User: How can a small helical binder hold on to a surface where acidic side chains surround a small nonpolar patch, with an arginine to one side? The target is shikimate kinase from Acidobacteriota, and the binder is a 70-residue minibinder.

Target sequence: MNDEQRVIEGDAPRGPVRRIVLTGFMGSGKSTVGPLVARKLGWRFVDVDDVIEAEAGMAIGAIFAERGEASFREHERATIARLAAEDGLVLSLGGGAIENPTTRELLREGAGTLLVHLEVSLATTLERCRGSEGTRPVLADAANLAARYERRLPLYRTAHVSIAVDALSPRKVAEAVVRAAGL

Starting binder: MTPRERERAHYRAYRRYKRRQARLARLTPGSPGYAALAQLVKDDLRRLRKHYEAYGADRLAARRRERGQR

Computed backbone of the complex, before any changes:
Amino acid sequence: MNDEQRVIEGDAPRGPVRRIVLTGFMGSGKSTVGPLVARKLGWRFVDVDDVIEAEAGMAIGAIFAERGEASFREHERATIARLAAEDGLVLSLGGGAIENPTTRELLREGAGTLLVHLEVSLATTLERCRGSEGTRPVLADAANLAARYERRLPLYRTAHVSIAVDALSPRKVAEAVVRAAGL
Amino acid sequence: MTPRERERAHYRAYRRYKRRQARLARLTPGSPGYAALAQLVKDDLRRLRKHYEAYGADRLAARRRERGQR
């Protein structure tokens, strides 16, 4: 398989697209692509993690430390359910949101929802995360990331559309998302 | 404020919060400037929360009008 980018289409969304939900592993560019898509459509952009942080009044790391991961995951589920009922919205999910089967079902079956997987390779994720941390990851941390990637990839691929992003600029990814929505 | 102006303002506030939070994460508590930056991050979060709360209130009003039209 060469470096060419492709769009992988799954099942069609139910009805005309009224909202777009971006999922994908860390480093996939959801927070860069999302605003570009929203601007092209004249829609709102919302990052679920930002909503959770704003409602909690603290960063996600602090939420984990003070309230636990289970509390964060329930807040995440509830926030996604609330926002996914809105029209004219581009919604970016945190990388782990796809692991909740209730969330997957909601986004797959919801009328007017296009669930888009921005598919980044593990190699690209590792490169982008190294820059984010400013140091090389420890081997155990890299193995944990790879295991998480392998576990989540099939879940991301249940999306209506997967777009391979490694060789595309954020602008070209946004164009592909809009095209996939038929807008 | 128009919906487009509101969205632009939200996007600017979002970017400012993310930048300041990233800077704060790189500072050691007690170092010069930490307390001031931590306060700015708290202010950013309060501003974002008010934006989301205002949006929620508008949605409730719209739903009530739709019910009243039956």

Model: The binder has to cover that patch while giving the nearby charges partners that make up for displaced water. At the start, its first helix lies against target D47, D50 and E53, and its second crosses target A54 and reaches R44 and E86. All structures and binding effects here are computed predictions, not laboratory measurements. Each trial edits the parent, meaning the best binder so far.

User: What comes of Y to M at position 11, H to W at 51 and R to H at 59?

Model: This variant comes out behind in the prediction. In the parent, binder Y11 rests on target P35, binder H51 grazes target R44, and binder R59 forms a salt bridge with target E86. The variant cannot be placed reliably. Losing the ring contact or the charge pair may matter, but the three edits cannot be separated.

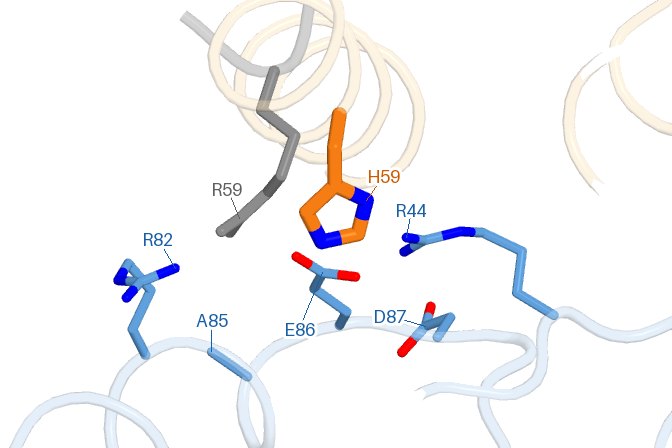
R to H at position 59, overlaid on the parent's pose, with the old side chain gray, the new one orange and target R44, R82, A85, E86 and D87 blue. In every panel, a dashed line is a polar contact in that particular model; only those that persist from model to model count as bonds in the text.

User: And R to E at position 4 with Q to K at 21?

Model: The pair comes out ahead in the prediction, and both edits enter the parent. Position 4 has no lasting target contact either way. Binder Q21 lies against target A59, whereas K21 makes a salt bridge with target E53. Binder Y14 also gains a hydrogen bond to the target S31 backbone, Y17 meets target D50, and K18 pairs with target D47. The new charge pair at 21 is a plausible cause, though it is not tested alone.

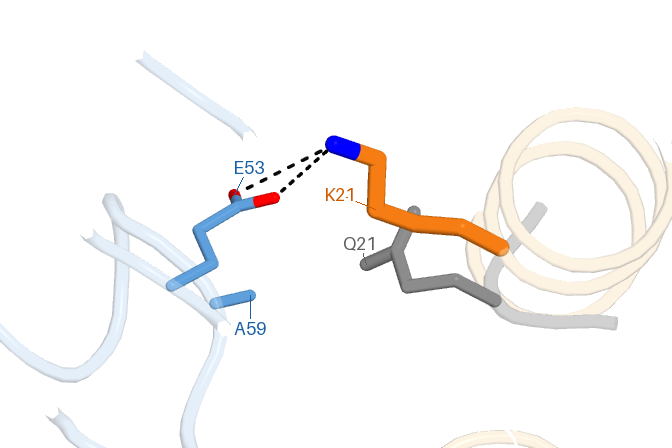
Q to K at position 21, with target E53 and A59.

User: What about E to F at the binder's own position 53?

Model: It comes out far behind in the prediction, with no dependable bound arrangement. Binder E53 has no regular partner on the target, so the contacts do not explain this. A large nonpolar ring replacing a charge might disturb how the binder's helices sit.

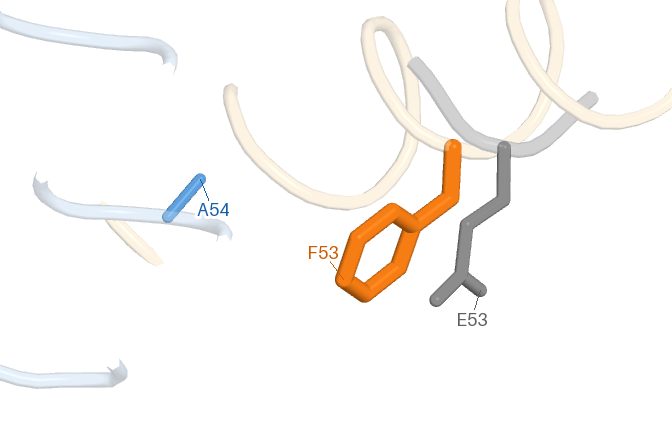
E to F at binder position 53, with target A54.

User: How does R to P at position 46 fare?

Model: In the prediction it comes out far behind. Binder R46 makes no persistent target contact, yet the variant has no trustworthy placement. Proline lacks the backbone hydrogen that a helix uses for bonding, so in this parent it may distort the stretch carrying binder L45 and R49.

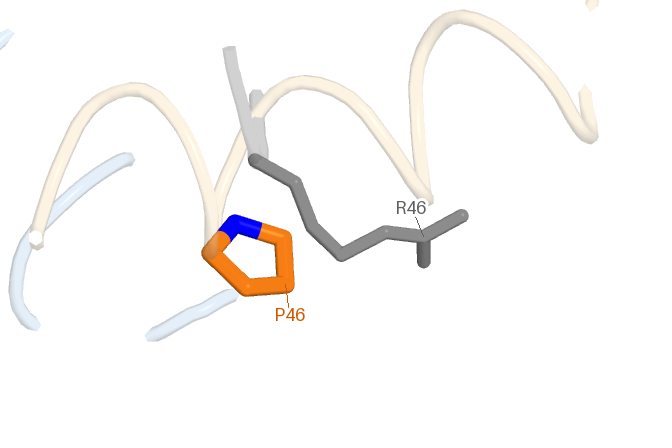
R to P at position 46, with no target residue near enough to draw.

User: Suppose E to D at position 7 comes with R to L at 49?

Model: That combination comes out far behind in the prediction, and its docking is uncertain. In the parent, binder E7 touches target R44 and hydrogen-bonds to the target F45 backbone, while binder R49 covers target A54 and bonds to the target E55 backbone. Aspartate has less reach and leucine's side chain cannot hydrogen-bond, so either edit could cost a backbone link.

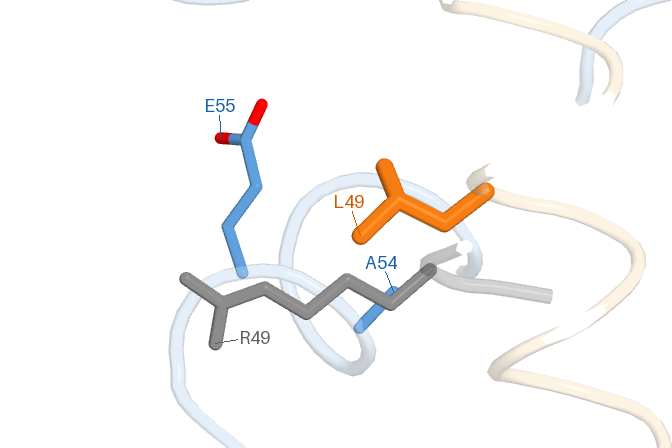
R to L at position 49, with target A54 and E55.

User: What happens with K to M at position 21 and L to Q at 45?

Model: They come out far behind in the prediction, leaving no reliable complex. Methionine cannot keep binder K21's salt bridge to target E53. Binder L45 sits on target E53, A54, G57 and M58, a patch that probably suits leucine better than a polar amide. Either change could be responsible.

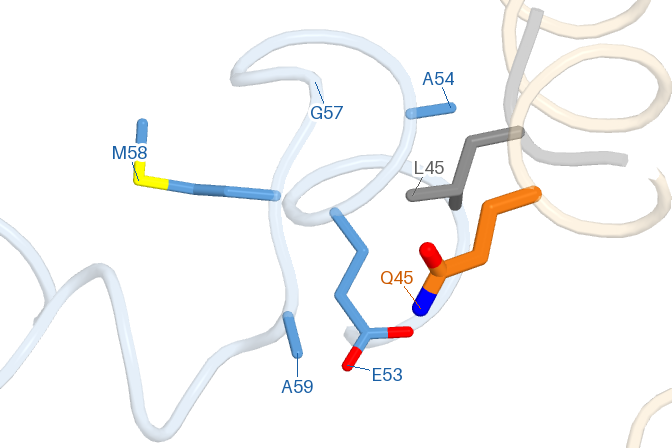
L to Q at position 45, with target E53, A54, G57, M58 and A59.

User: And Y to F at position 11, L to P at 45 and R to I at 49?

Model: This trial comes out far behind in the prediction, without a credible pose. Phenylalanine keeps the ring that binder Y11 lays on target P35 and F45. The other edits look more disruptive, though neither is isolated: proline removes the leucine covering the patch around target A54, and isoleucine cannot bond to the target E55 backbone.

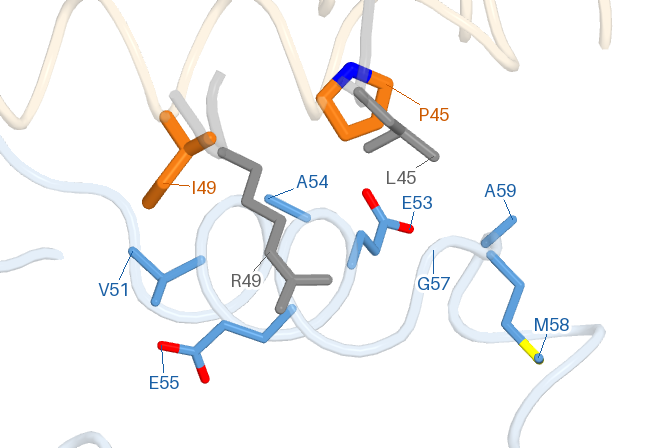
L to P at position 45 and R to I at 49, with target residues including A54, E55 and M58.

User: What does Y to N at position 17 do?

Model: The edit comes out behind in the prediction. Binder Y17 leans on target D50 and E53 and hydrogen-bonds to the latter, while N17 keeps no regular contact, probably because it is too short. Binder Y14 trades its bond to the target S31 backbone for contacts with target P35 and D47, and binder R49 gains a bond to the target A54 backbone, apparently without making up the loss.

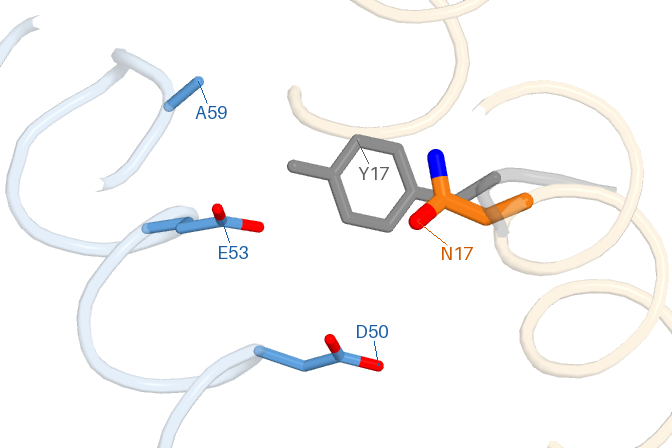
Y to N at position 17, with target D50, E53 and A59.

User: How about Y to L at position 55 with R to E at 59?

Model: Together they come out behind in the prediction, and the bound position is unclear. Binder Y55 lies against target R44 and hydrogen-bonds to it, a bond leucine cannot make. Binder R59 has no steady partner in this parent, but a glutamate there might be repelled by target E86 and D87.

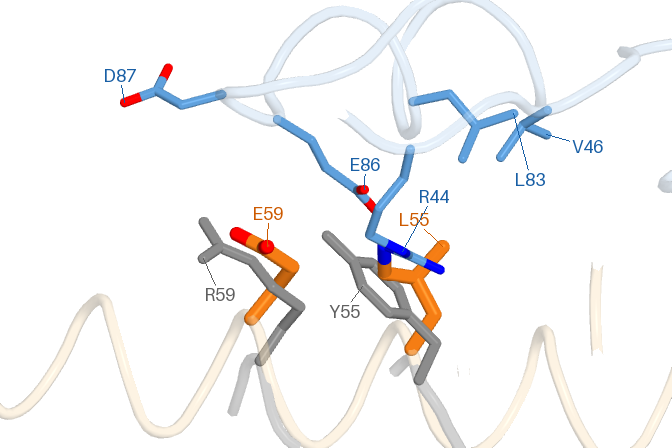
Y to L at position 55 and R to E at 59, with target residues including R44, E86 and D87.

User: What follows from H to Y at position 10 and E to L at 53?

Model: The variant comes out far behind in the prediction and cannot be docked with confidence. Binder H10 hydrogen-bonds to the target F45 backbone, a geometry the longer tyrosine may not match. Both nonpolar replacements of binder E53 fare poorly, hinting at an indirect role for that glutamate, although here the two edits are entangled.

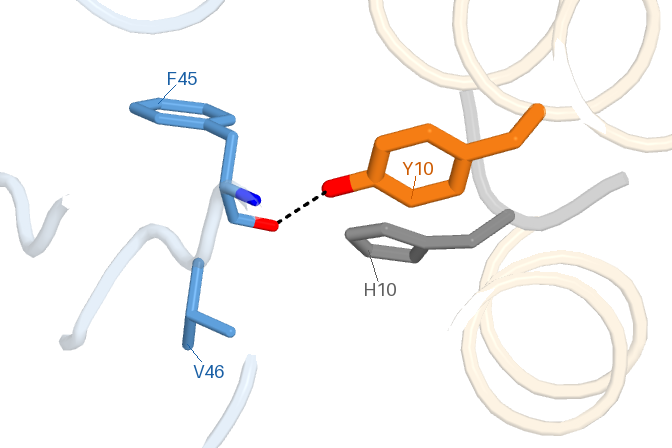
H to Y at position 10, with target F45 and V46.

User: And R to Y at position 59 by itself?

Model: Tyrosine comes out far behind in the prediction, with no convincing placement. Binder R59 has no lasting contact to lose in this parent, so contacts give no explanation. Its positive charge may help at longer range near an acidic surface.

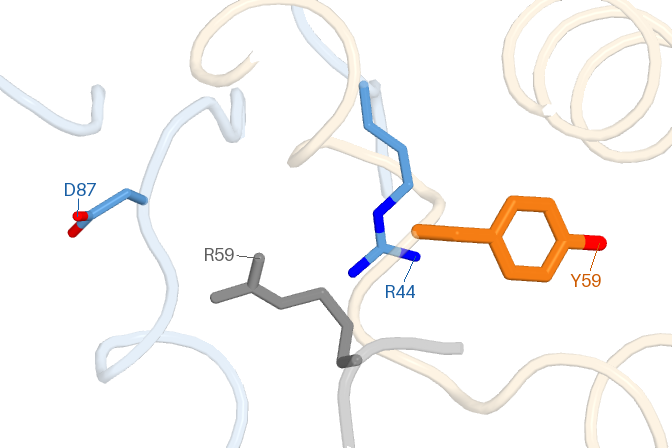
R to Y at position 59, overlaid on the parent's pose, with target R44 and D87.

User: What of E to M at position 7, L to H at 45 and R to Y at 49?

Model: These come out about level in the prediction, and the parent stays. The binder shifts: M7 touches target G42 in place of R44 and F45, H45 lies on target D50, E53 and A54 and bonds to the D50 backbone, and Y49 bonds to target D50 and touches V51. Binder Y11 gains contacts with target R39 and W43, while binder Y17 loses its bond to target E53. Gains and losses seem to cancel, suggesting that positions 45 and 49 allow more than one solution.

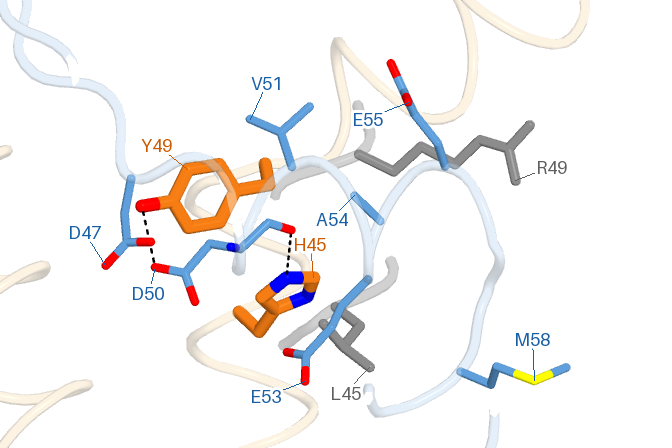
L to H at position 45 and R to Y at 49, with target residues including D50, V51, E53 and A54.

User: How do K to E at position 21 and L to A at 45 compare?

Model: Against the parent, they come out far behind in the prediction, with no settled pose. Glutamate puts a negative charge where binder K21 pairs with target E53, and alanine offers much less surface than L45 to the patch around target A54. Repulsion and lost packing may both contribute.

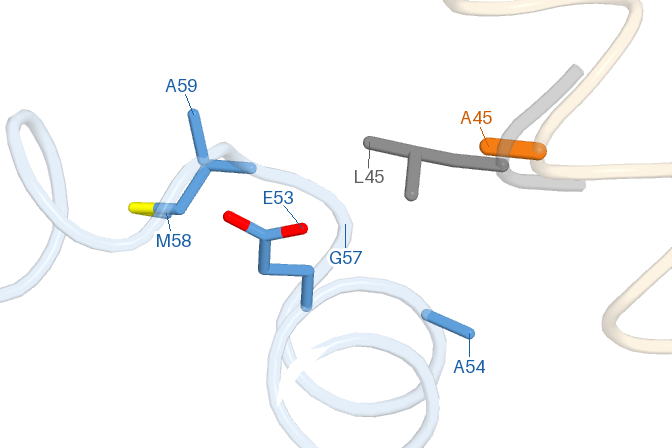
L to A at position 45, overlaid on the parent's pose, with target E53, A54, G57, M58 and A59.

User: What about K to R at position 18?

Model: Arginine comes out ahead in the prediction and is carried forward. Both side chains form salt bridges with target D47 and D50, so the partners alone do not explain the gain. Arginine's broad charged group may span the two carboxylates more comfortably.

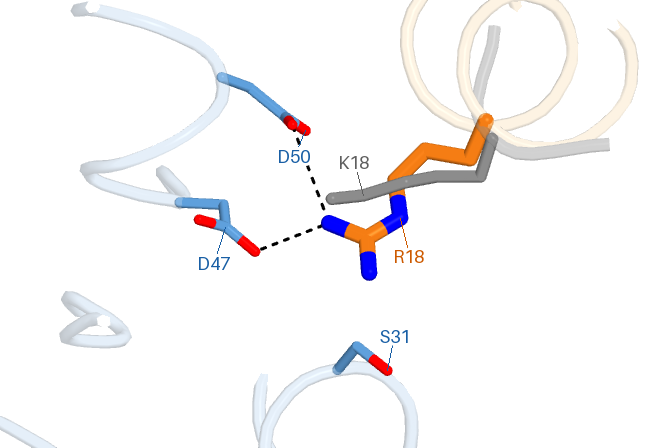
K to R at position 18, with target S31, D47 and D50.

User: And R to K at position 18, R to P at 46 and G to E at 56?

Model: This set comes out far ahead in the prediction and becomes the parent. Binder K18 keeps the bridge to target D50 but not D47, and P46 just brushes target G57. Where G56 has no regular contact, binder E56 forms a salt bridge with target R44, despite lying near the like charge of target E86.

The pose also shifts. Binder E7 leaves target R44 and F45, and Y11 leaves target P35, while Y14 bonds to target D50, L45 reaches target A59 and L48 meets target A54. Lysine at 18 and proline at 46 are each less favored in single comparisons, so E56, or its combination with proline, may support the new pose. No trial tests E56 alone.

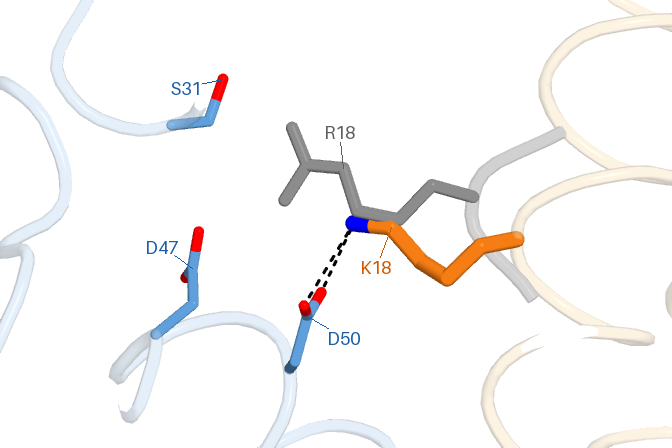
R to K at position 18, with target S31, D47 and D50.

User: What happens with Y to A at position 14 and R to A at 63?

Model: The two alanines come out far behind in the prediction. Binder Y14 rests on and hydrogen-bonds to target D50, and binder R63 lies against target E86. Neither alanine holds a contact, which probably loosens both ends of the interface, though each edit's share is unknown.

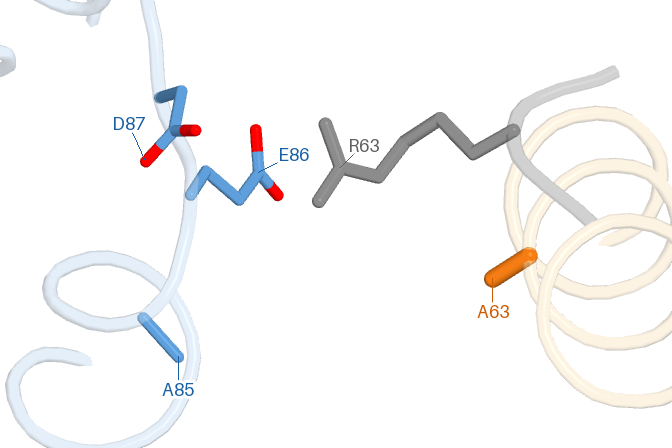
R to A at position 63, with target A85, E86 and D87.

User: How does R to Y at position 59 fare in this parent?

Model: Here too it comes out far behind in the prediction, with no reliable placement. Binder R59 now bridges to target E86 while lying against the like-charged target R44. Tyrosine cannot form that bridge, and its poor showing in both parents suggests that positive charge is useful here.

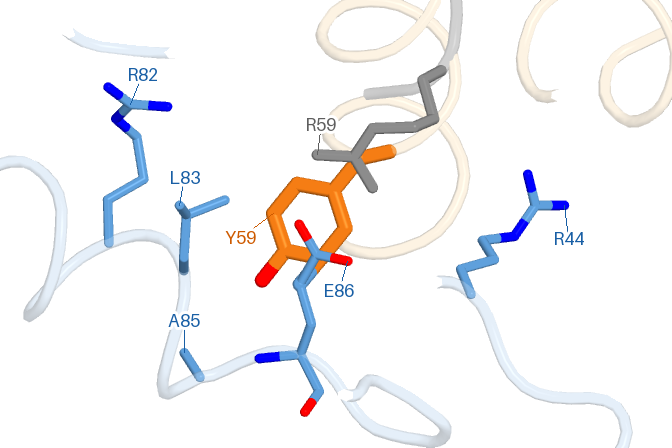
R to Y at position 59, with target R44, R82, L83, A85 and E86.

User: Which design is best overall?

Model: It is the one carrying R to E at position 4, Q to K at 21, R to P at 46 and G to E at 56. It comes out far ahead of the start in the prediction, with a confidently modelled interface.

Final binder: MTPEERERAHYRAYRRYKRRKARLARLTPGSPGYAALAQLVKDDLPRLRKHYEAYEADRLAARRRERGQR

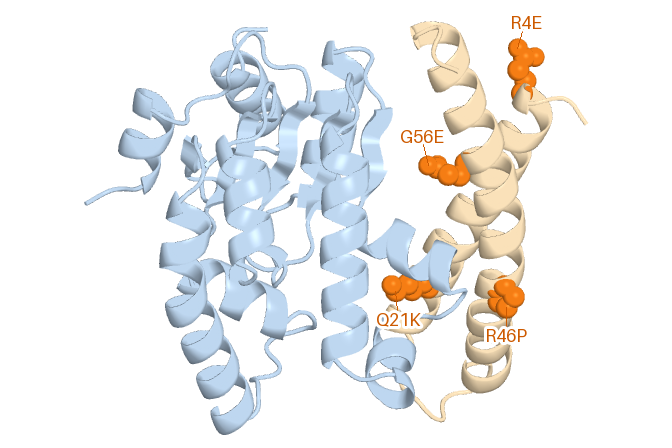
The whole final complex, with the target pale blue, the binder pale orange and side chains that differ from the start as orange spheres.

User: So what does this target want from a binder?

Model: On the first helix, the predictions favor a tyrosine and a positive side chain for each of two acids: binder Y14 and K18 for target D50, and Y17 and K21 for target E53. Arginine at 18 is preferred in the earlier pose.

On the second helix, they favor binder L45 and L48 over the patch around target A54, with R49 and Y52 adding packing and hydrogen bonds at target E55. Further along, binder E56 and R59 complement target R44 and E86, and binder R63 also rests on that glutamate.

They disfavor shortening the tyrosines at 14 and 17, removing positive charge at 21 or 59, making binder position 53 nonpolar, and putting alanine, glutamine or proline at 45, though much of this rests on combined edits. Proline at 46 is favored only alongside E56 in the shifted pose, so it is no general recipe for a helix.